# Mutating a nanobody against an Enterococcus faecium DUF4041 protein

The target was a DUF4041 domain-containing protein from Enterococcus faecium.

Target sequence: MLKLKEKEYIIDDAVSVPLILNKREKNNLKKKMLIPFDSEVKGLLNKLTNSNIDSTREKIIKIFDKINNLFKNDNAELRKGLLEFKLQELELHYSYLVKITEEKEQQKAIKE

Starting nanobody: QVQLVETGGGLVQAGGSLRLSCAASGSTSNIQEVGWFRQAPGKEREFVATIIWSDGSTYYADSVKGRFTISRDNGKNMVYLQMHSLKPEDTAIYYCAARLSAYTSSSSPTVYWGQGTQVTVSS

Folding the sequences together gives this model.
Amino acid sequence: MLKLKEKEYIIDDAVSVPLILNKREKNNLKKKMLIPFDSEVKGLLNKLTNSNIDSTREKIIKIFDKINNLFKNDNAELRKGLLEFKLQELELHYSYLVKITEEKEQQKAIKE
Amino acid sequence: QVQLVETGGGLVQAGGSLRLSCAASGSTSNIQEVGWFRQAPGKEREFVATIIWSDGSTYYADSVKGRFTISRDNGKNMVYLQMHSLKPEDTAIYYCAARLSAYTSSSSPTVYWGQGTQVTVSS
Repeated sequence: MLKLKEKEYIIDDAVSVPLILNKREKNNLKKKMLIPFDSEVKGLLNKLTNSNIDSTREKIIKIFDKINNLFKNDNAELRKGLLEFKLQELELHYSYLVKITEEKEQQKAIKE
Repeated sequence: QVQLVETGGGLVQAGGSLRLSCAASGSTSNIQEVGWFRQAPGKEREFVATIIWSDGSTYYADSVKGRFTISRDNGKNMVYLQMHSLKPEDTAIYYCAARLSAYTSSSSPTVYWGQGTQVTVSS
């Protein structure tokens, strides 16, 4: 679960990291995993169309799995709740695109 | 949900020994790591020792290396901290902590804590 109020809370909820790490080390490892995940998801959302939501969803899941595999030897994992949150963002973004498309078609019909 | 209960604390003279136990119950199949932390009054909680579930690797804080041993009962959800050559500086509340797999429920914490057991080492 992500909260808009505190980035520190988002980091604590989004990544599982080893117990031996101190606070600085935990935060650094979490950032190393979160920044590429967030960046790749943002890029996919910027390319979202009315026709590619299913492939976009699959790509987000593959990115999540790829990052977890890359950090397997660090005993660290992105949490499933973060994936669920990003997939929810995808659905909201898609709904907005569909609504804009419908409004443009309605305005064209009115002008005629 | 995981519950952790620490036992084995008490009062001991310097140079003595104690064995702490951590019993895990509930949804324990997803445990990836169990460790011990301690907190003295007025100080931050500090790492003591940990054991990794998958390969049995153990790690210790420098302050306890050679004196403390963490171990696990392979057939049960029990983790032990054997403490030898205790010093007054080891006086603290000792907590066990379990780190769960990230693939568990998104509404659960990744780390669960016990209520703690007091260890007091007198001069």

Binding was never measured, so every structure and outcome here is a computed prediction.

## 1. T50I+A102Y

The binder's Thr50, in CDR2, grazed target Leu19. Its Ala102, in CDR3, lay against target Glu77 and Arg79 and shared a backbone-to-backbone hydrogen bond with Lys80. Predicted affinity was far lower than for the starting design, and no reliable pose emerged. Tyrosine may have crowded that close backbone approach, though either mutation could have been responsible.

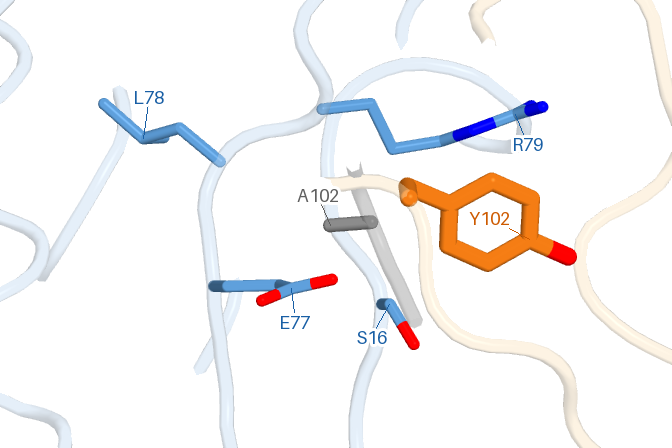
A102Y, with the old side chain in gray, the new one in orange, and target Ser16, Glu77, Leu78 and Arg79 in blue. Only one of the repeated predictions is pictured each time, with dashes for its possible hydrogen bonds; the text counts only contacts that most of the models share.

## 2. T50Y+Y103L

Binder Thr50 had only its faint contact with target Leu19, while CDR3's Tyr103 skimmed target Asn68, Glu77 and Lys80. The variant came out behind the start in the prediction. Tyr50 reached target Ile20 and Leu103 met target Phe64 and Glu77, but the binder's framework Phe47 lost its packing against target Leu19. The new contacts may have cost a more useful hydrophobic fit.

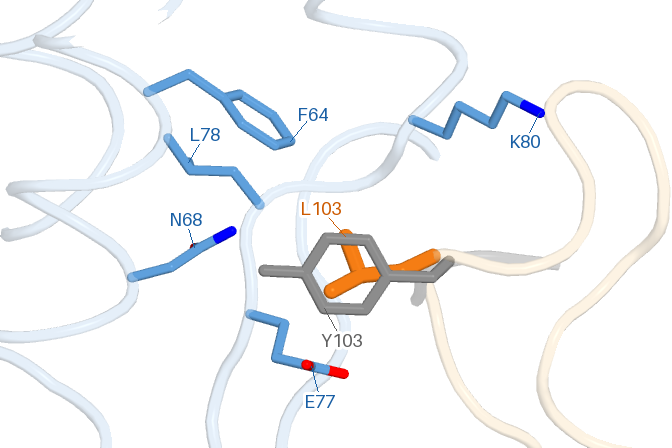
Y103L near target Phe64, Asn68, Glu77 and Lys80.

## 3. R99T

Arg99 in CDR3 hydrogen-bonded to target Ser16 and the Val17 backbone, and rested along Val17, Pro18 and Leu19. The predicted effect was strongly negative, leaving no dependable pose. Threonine was probably too short to replace arginine, which offers both a long stem for packing and a tip rich in hydrogen bond donors.

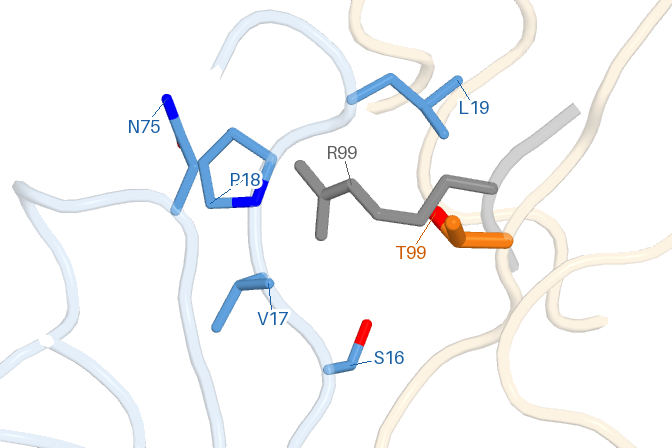
R99T beside target Ser16, Val17, Pro18, Leu19 and Asn75.

## 4. S105T

CDR3's Ser105 formed a hydrogen bond from its backbone to target Arg79. Predicted affinity was essentially unchanged. Thr105 kept the bond, as might be expected of a main-chain contact. Binder Gln32 also gained a hydrogen bond to target Glu77, without evident benefit.

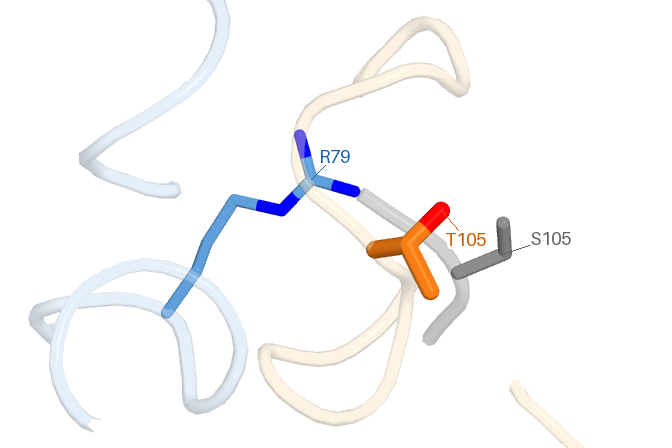
S105T and target Arg79, with the old binder overlaid on the new pose.

## 5. V34I+T50L

Val34 in CDR1 and Thr50 in CDR2 each brushed target Leu19. This pair came out level in the prediction, so the starting design remained the current lead. Ile34 had no stable contact, while Leu50 settled against target Leu19 and binder Phe47 lost its hold there. One hydrophobic contact seemed to have been traded for another.

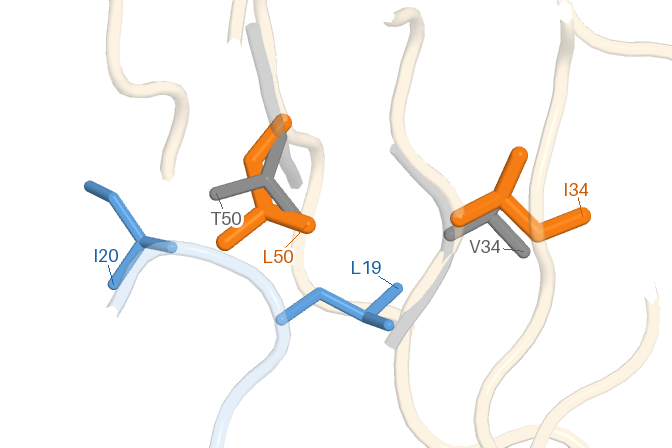
V34I+T50L with target Leu19 and Ile20.

## 6. W53G+S106L

Trp53 in CDR2 had no lasting target contact, and Ser106 in CDR3 hydrogen-bonded to target Glu84. Predicted affinity was higher, and the variant became the current lead. Gly53 made no lasting contact either, but Leu106 nestled against target Arg79 and Gly81. Nonpolar packing may have been worth more than a hydrogen bond that water could also supply, although removing the tryptophan could have contributed.

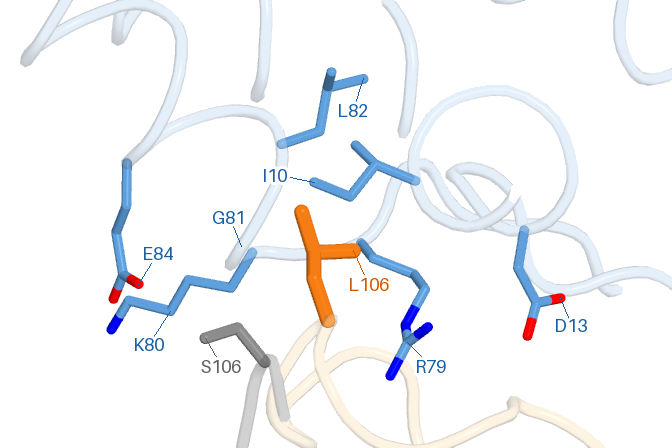
S106L among target residues including Arg79, Gly81, Leu82 and Glu84.

## 7. T104V+T110Y

Within CDR3, Thr104 hydrogen-bonded to target Arg79 through both backbone and side chain, and Thr110 leaned on target Ser16 and Arg79. The variant fell far behind the current lead in the prediction and could not be placed reliably. Valine lacks threonine's hydroxyl and tyrosine needs much more room, so lost bonding and crowding were both plausible causes.

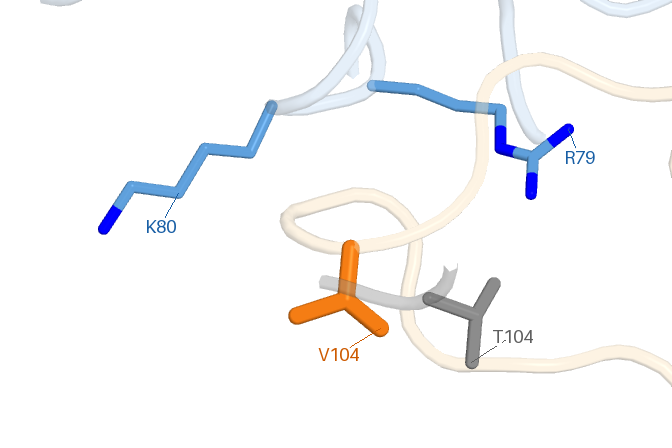
T104V near target Arg79 and Lys80, with the variant overlaid on the earlier design's pose.

## 8. T110S

This time binder Thr110, which sat against target Ser16 and Arg79, was mutated alone. The predicted effect was positive, and T110S joined the current lead. Ser110 still touched target Arg79 and added backbone and side-chain hydrogen bonds to Asp13, though binder Thr104 lost its backbone bond to target Arg79. Dropping the methyl group probably let the residue approach the aspartate's carboxylate more closely.

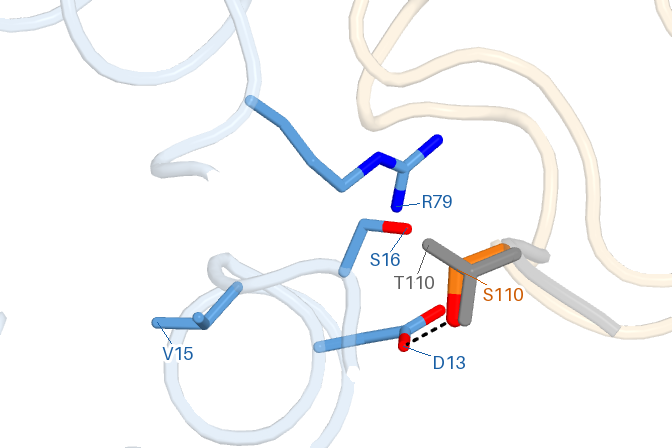
T110S with target Asp13, Val15, Ser16 and Arg79.

## 9. S29F

Ser29 in CDR1 made no consistent contact with the target. The predicted effect was neutral, and the mutation was not kept. Phe29 found no partner either, so its ring apparently had nothing to bury itself against.

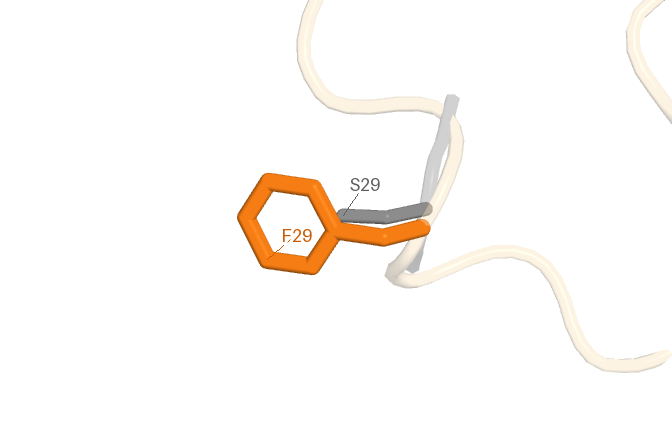
S29F, with no target residue near enough to show.

## 10. R99G+T104V

Binder Arg99 lay along target Val17, Pro18 and Leu19, hydrogen-bonding to Ser16 and the backbones of Val17 and Asn75. Binder Thr104 offered its hydroxyl to target Arg79. Predicted affinity was much lower, with no trustworthy pose. Given R99T, losing the arginine was probably enough, which left the cost of T104V unknown.

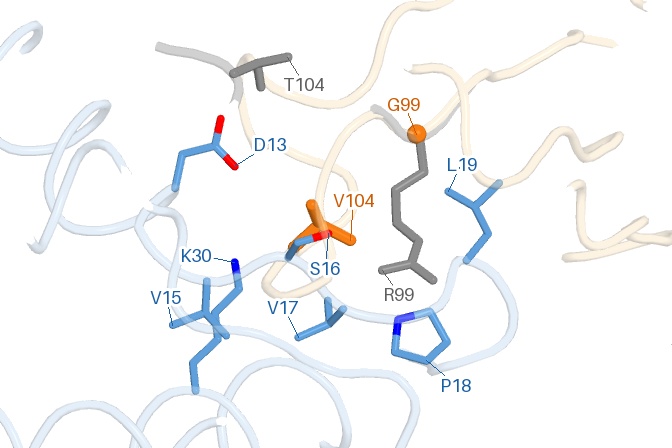
R99G+T104V overlaid on the earlier design's pose, with target residues including Ser16, Val17, Pro18 and Leu19.

## 11. G35N

Gly35 in CDR1 was only just in contact with target Leu19. The variant came out far behind in the prediction, and no convincing complex formed. Binder Glu33, Phe37, Phe47, Arg99 and Val111 already surrounded that leucine, so asparagine may have taken up space it needed. A glycine can matter simply by leaving room.

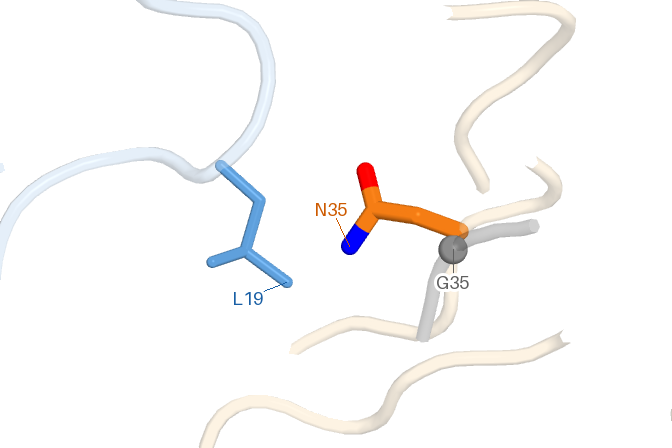
G35N next to target Leu19.

## 12. A102V+V111P

In CDR3, Ala102 touched target Glu77 and Arg79 and paired with the Lys80 backbone, while Val111 contacted target Leu19. The predicted effect was sharply negative, and the pose was too uncertain to read. A branched valine may have crowded position 102, or proline may have distorted the end of the loop.

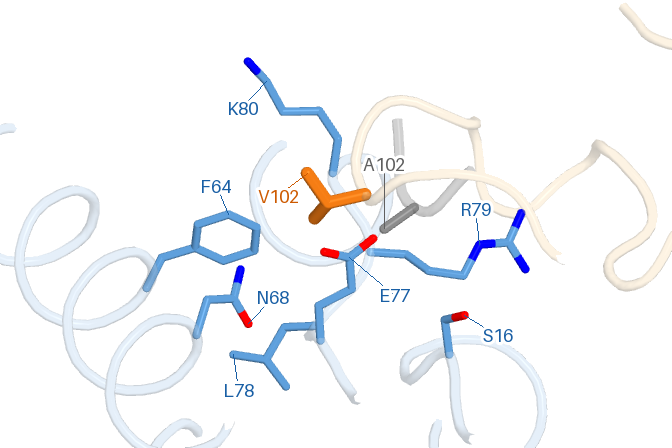
A102V among target residues including Glu77, Leu78, Arg79 and Lys80.

## 13. A102K+S110H

Binder Ala102 sat close against target Glu77, Arg79 and Lys80, and binder Ser110 bonded to target Asp13 while touching Arg79. Predicted affinity ended up far lower.

Lys102 only grazed target Glu77 and Lys80, losing the backbone pairing and forming no salt bridge. His110 lay against target Ser16 and Arg79 but held Asp13 by the backbone bond alone. Binder Arg99 also came away from target Pro18, and binder Ser108 lost its bond to target Arg79. The larger side chains probably unseated CDR3.

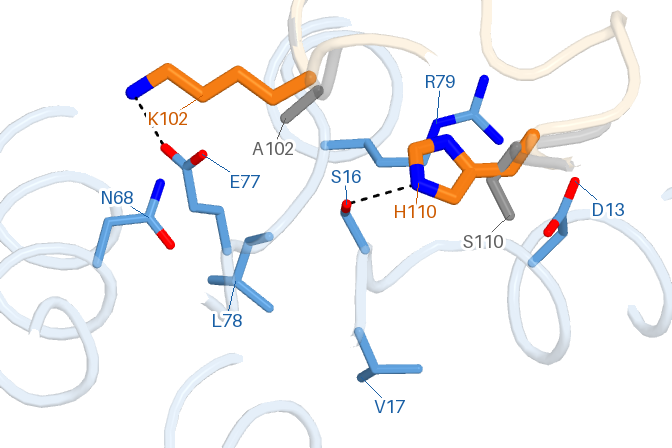
A102K+S110H with target residues including Asp13, Ser16, Glu77 and Arg79.

## 14. Y103D+S108V

CDR3's Tyr103 rested on target Lys80, and the backbone of binder Ser108 hydrogen-bonded to target Arg79. The pair came out ahead in the prediction, and both mutations entered the current lead. Asp103 had only marginal contact with target Lys80, and Val108 kept the backbone bond, so the contacts did not explain the gain. Longer-range attraction between aspartate and lysine was one possibility, but neither mutation was tested alone.

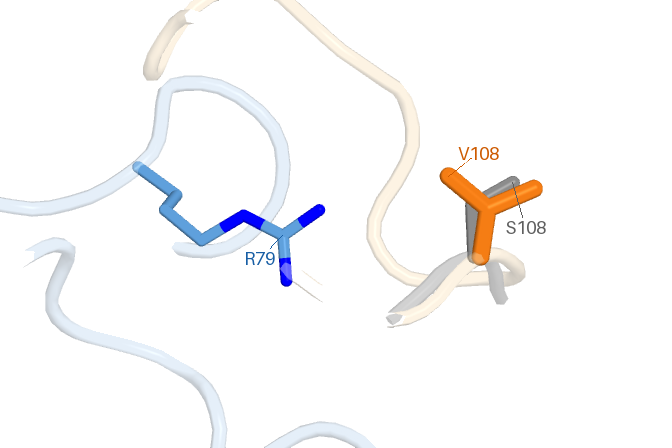
S108V beside target Arg79.

## 15. N30S

Asn30 in CDR1 had no regular partner on the target. Predicted affinity held about steady, and the current lead was retained. Ser30 was equally unengaged, which, together with S29F, suggested that this part of CDR1 contributed little.

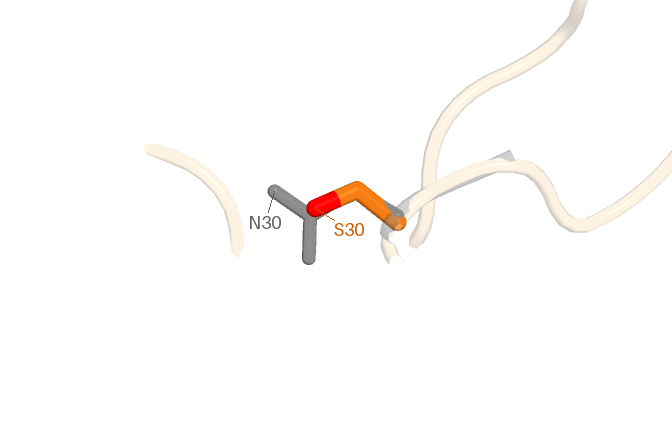
N30S, with no target residue within drawing distance.

## 16. S105F+L106H

Binder Ser105 made its backbone bond to target Arg79, and binder Leu106 by now covered target Arg79, Gly81 and Leu82. The predicted effect was negative. Phe105 merely brushed target Arg79, and His106 scarcely reached target Tyr9 and Gly81. Binder Arg99 also lost its packing against target Ser16 and its bond to that residue's backbone. The more polar histidine may have suited this patch poorly, or phenylalanine may have shifted the loop.

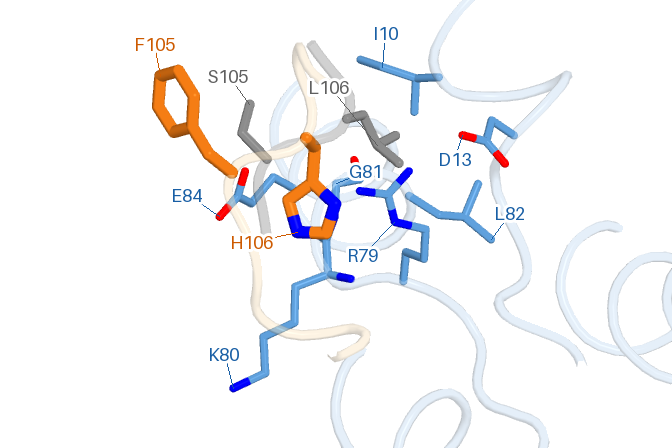
S105F+L106H near target residues including Arg79, Gly81 and Leu82.

## 17. Y59F

In the current lead, CDR2's Tyr59 touched target Ile20 only lightly. The variant finished level in the prediction and was not carried forward. Phe59 kept the same light contact, suggesting that the hydroxyl was dispensable.

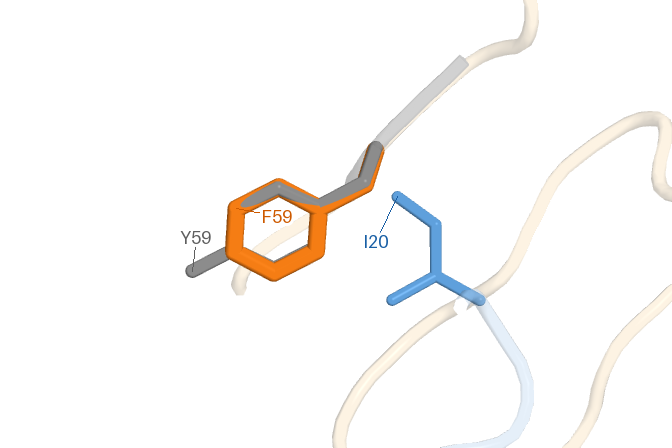
Y59F alongside target Ile20.

## 18. A102S+P109I

Binder Ala102 met target Glu77, Arg79 and the Lys80 backbone, while CDR3's Pro109 skirted target Tyr9, Asp13 and Arg79. Predicted affinity was lower. Ser102 preserved alanine's contacts and added a hydrogen bond to target Glu77, and Ile109 packed against target Tyr9. However, binder Arg99 lost its packing with target Ser16 and Pro18 and its bond to the Ser16 backbone. Replacing the rigid proline may have loosened CDR3, though a cost from serine could not be excluded.

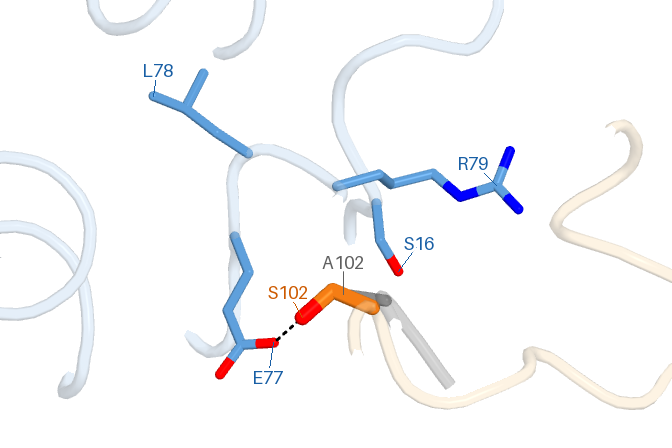
A102S with target Ser16, Glu77, Leu78 and Arg79.

## 19. R99Y+A102Y

Binder Arg99 ran along the target from Ser16 to Leu19, bonding to the Ser16 side chain and the backbones of Ser16, Val17 and Asn75. Binder Ala102 still adjoined target Glu77, Arg79 and Lys80. The prediction put this variant far behind, with no credible pose. Tyrosine probably could not reproduce arginine's hydrogen bonding at 99 and may have been too bulky at 102.

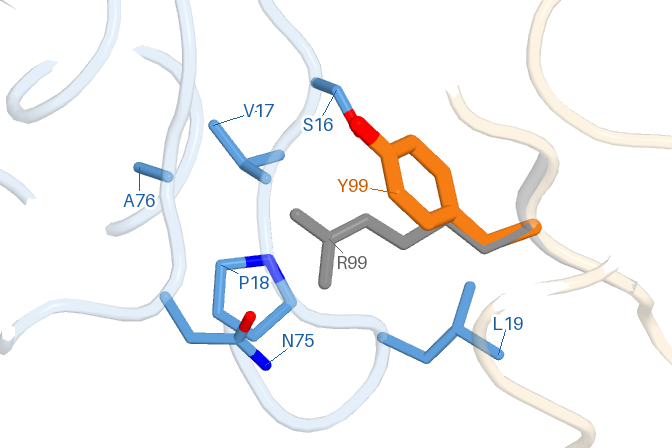
R99Y overlaid on the earlier design's pose, with target Ser16 to Leu19, Asn75 and Ala76.

## The final design and what the predictions favored

The best design was variant 14, carrying W53G+Y103D+S106L+S108V+T110S. Its predicted affinity was far higher than that of the starting nanobody, and its interface was modelled with confidence.

Final sequence: QVQLVETGGGLVQAGGSLRLSCAASGSTSNIQEVGWFRQAPGKEREFVATIIGSDGSTYYADSVKGRFTISRDNGKNMVYLQMHSLKPEDTAIYYCAARLSADTSLSVPSVYWGQGTQVTVSS

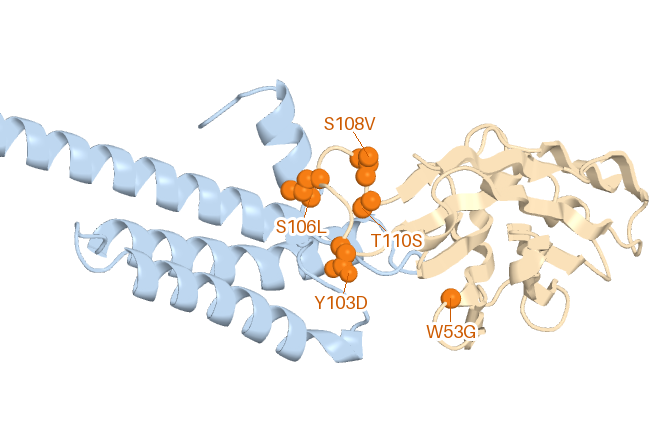
The final complex, with the target in pale blue, the binder in pale orange and the side chains that differ from the start as orange spheres.

The predictions favored a binder whose CDR3 bridged the target's Asp13 to Ile20 stretch and its Asn75 to Leu82 stretch. On the first, they called for arginine at binder position 99, long enough to pack along the loop and bond to its backbone. Target Leu19 sat in a largely nonpolar cradle of binder Phe37, Phe47, Val111 and the stems of Glu33 and Arg99, with Gly35 apparently leaving room. Serine was preferred at binder position 110, where its small hydroxyl side chain reached target Asp13.

On the second stretch, target Arg79 was the hub, bonded by the binder's Thr104 hydroxyl and the backbones of positions 105 and 108, which tolerated modest side-chain changes. The favored design kept a small alanine at 102, paired with the target's Lys80 backbone, and placed a hydrophobic leucine at 106. The evidence for 102, 104 and 106 came only from paired mutations.

The predictions argued against replacing binder Arg99, filling the space at Gly35 and, less certainly, adding bulk at 102 or 110. Mutations at binder positions 29, 30 and 59 made little difference, and new contacts brought no predicted gain when Arg99 or Phe47 lost part of its grip on the target.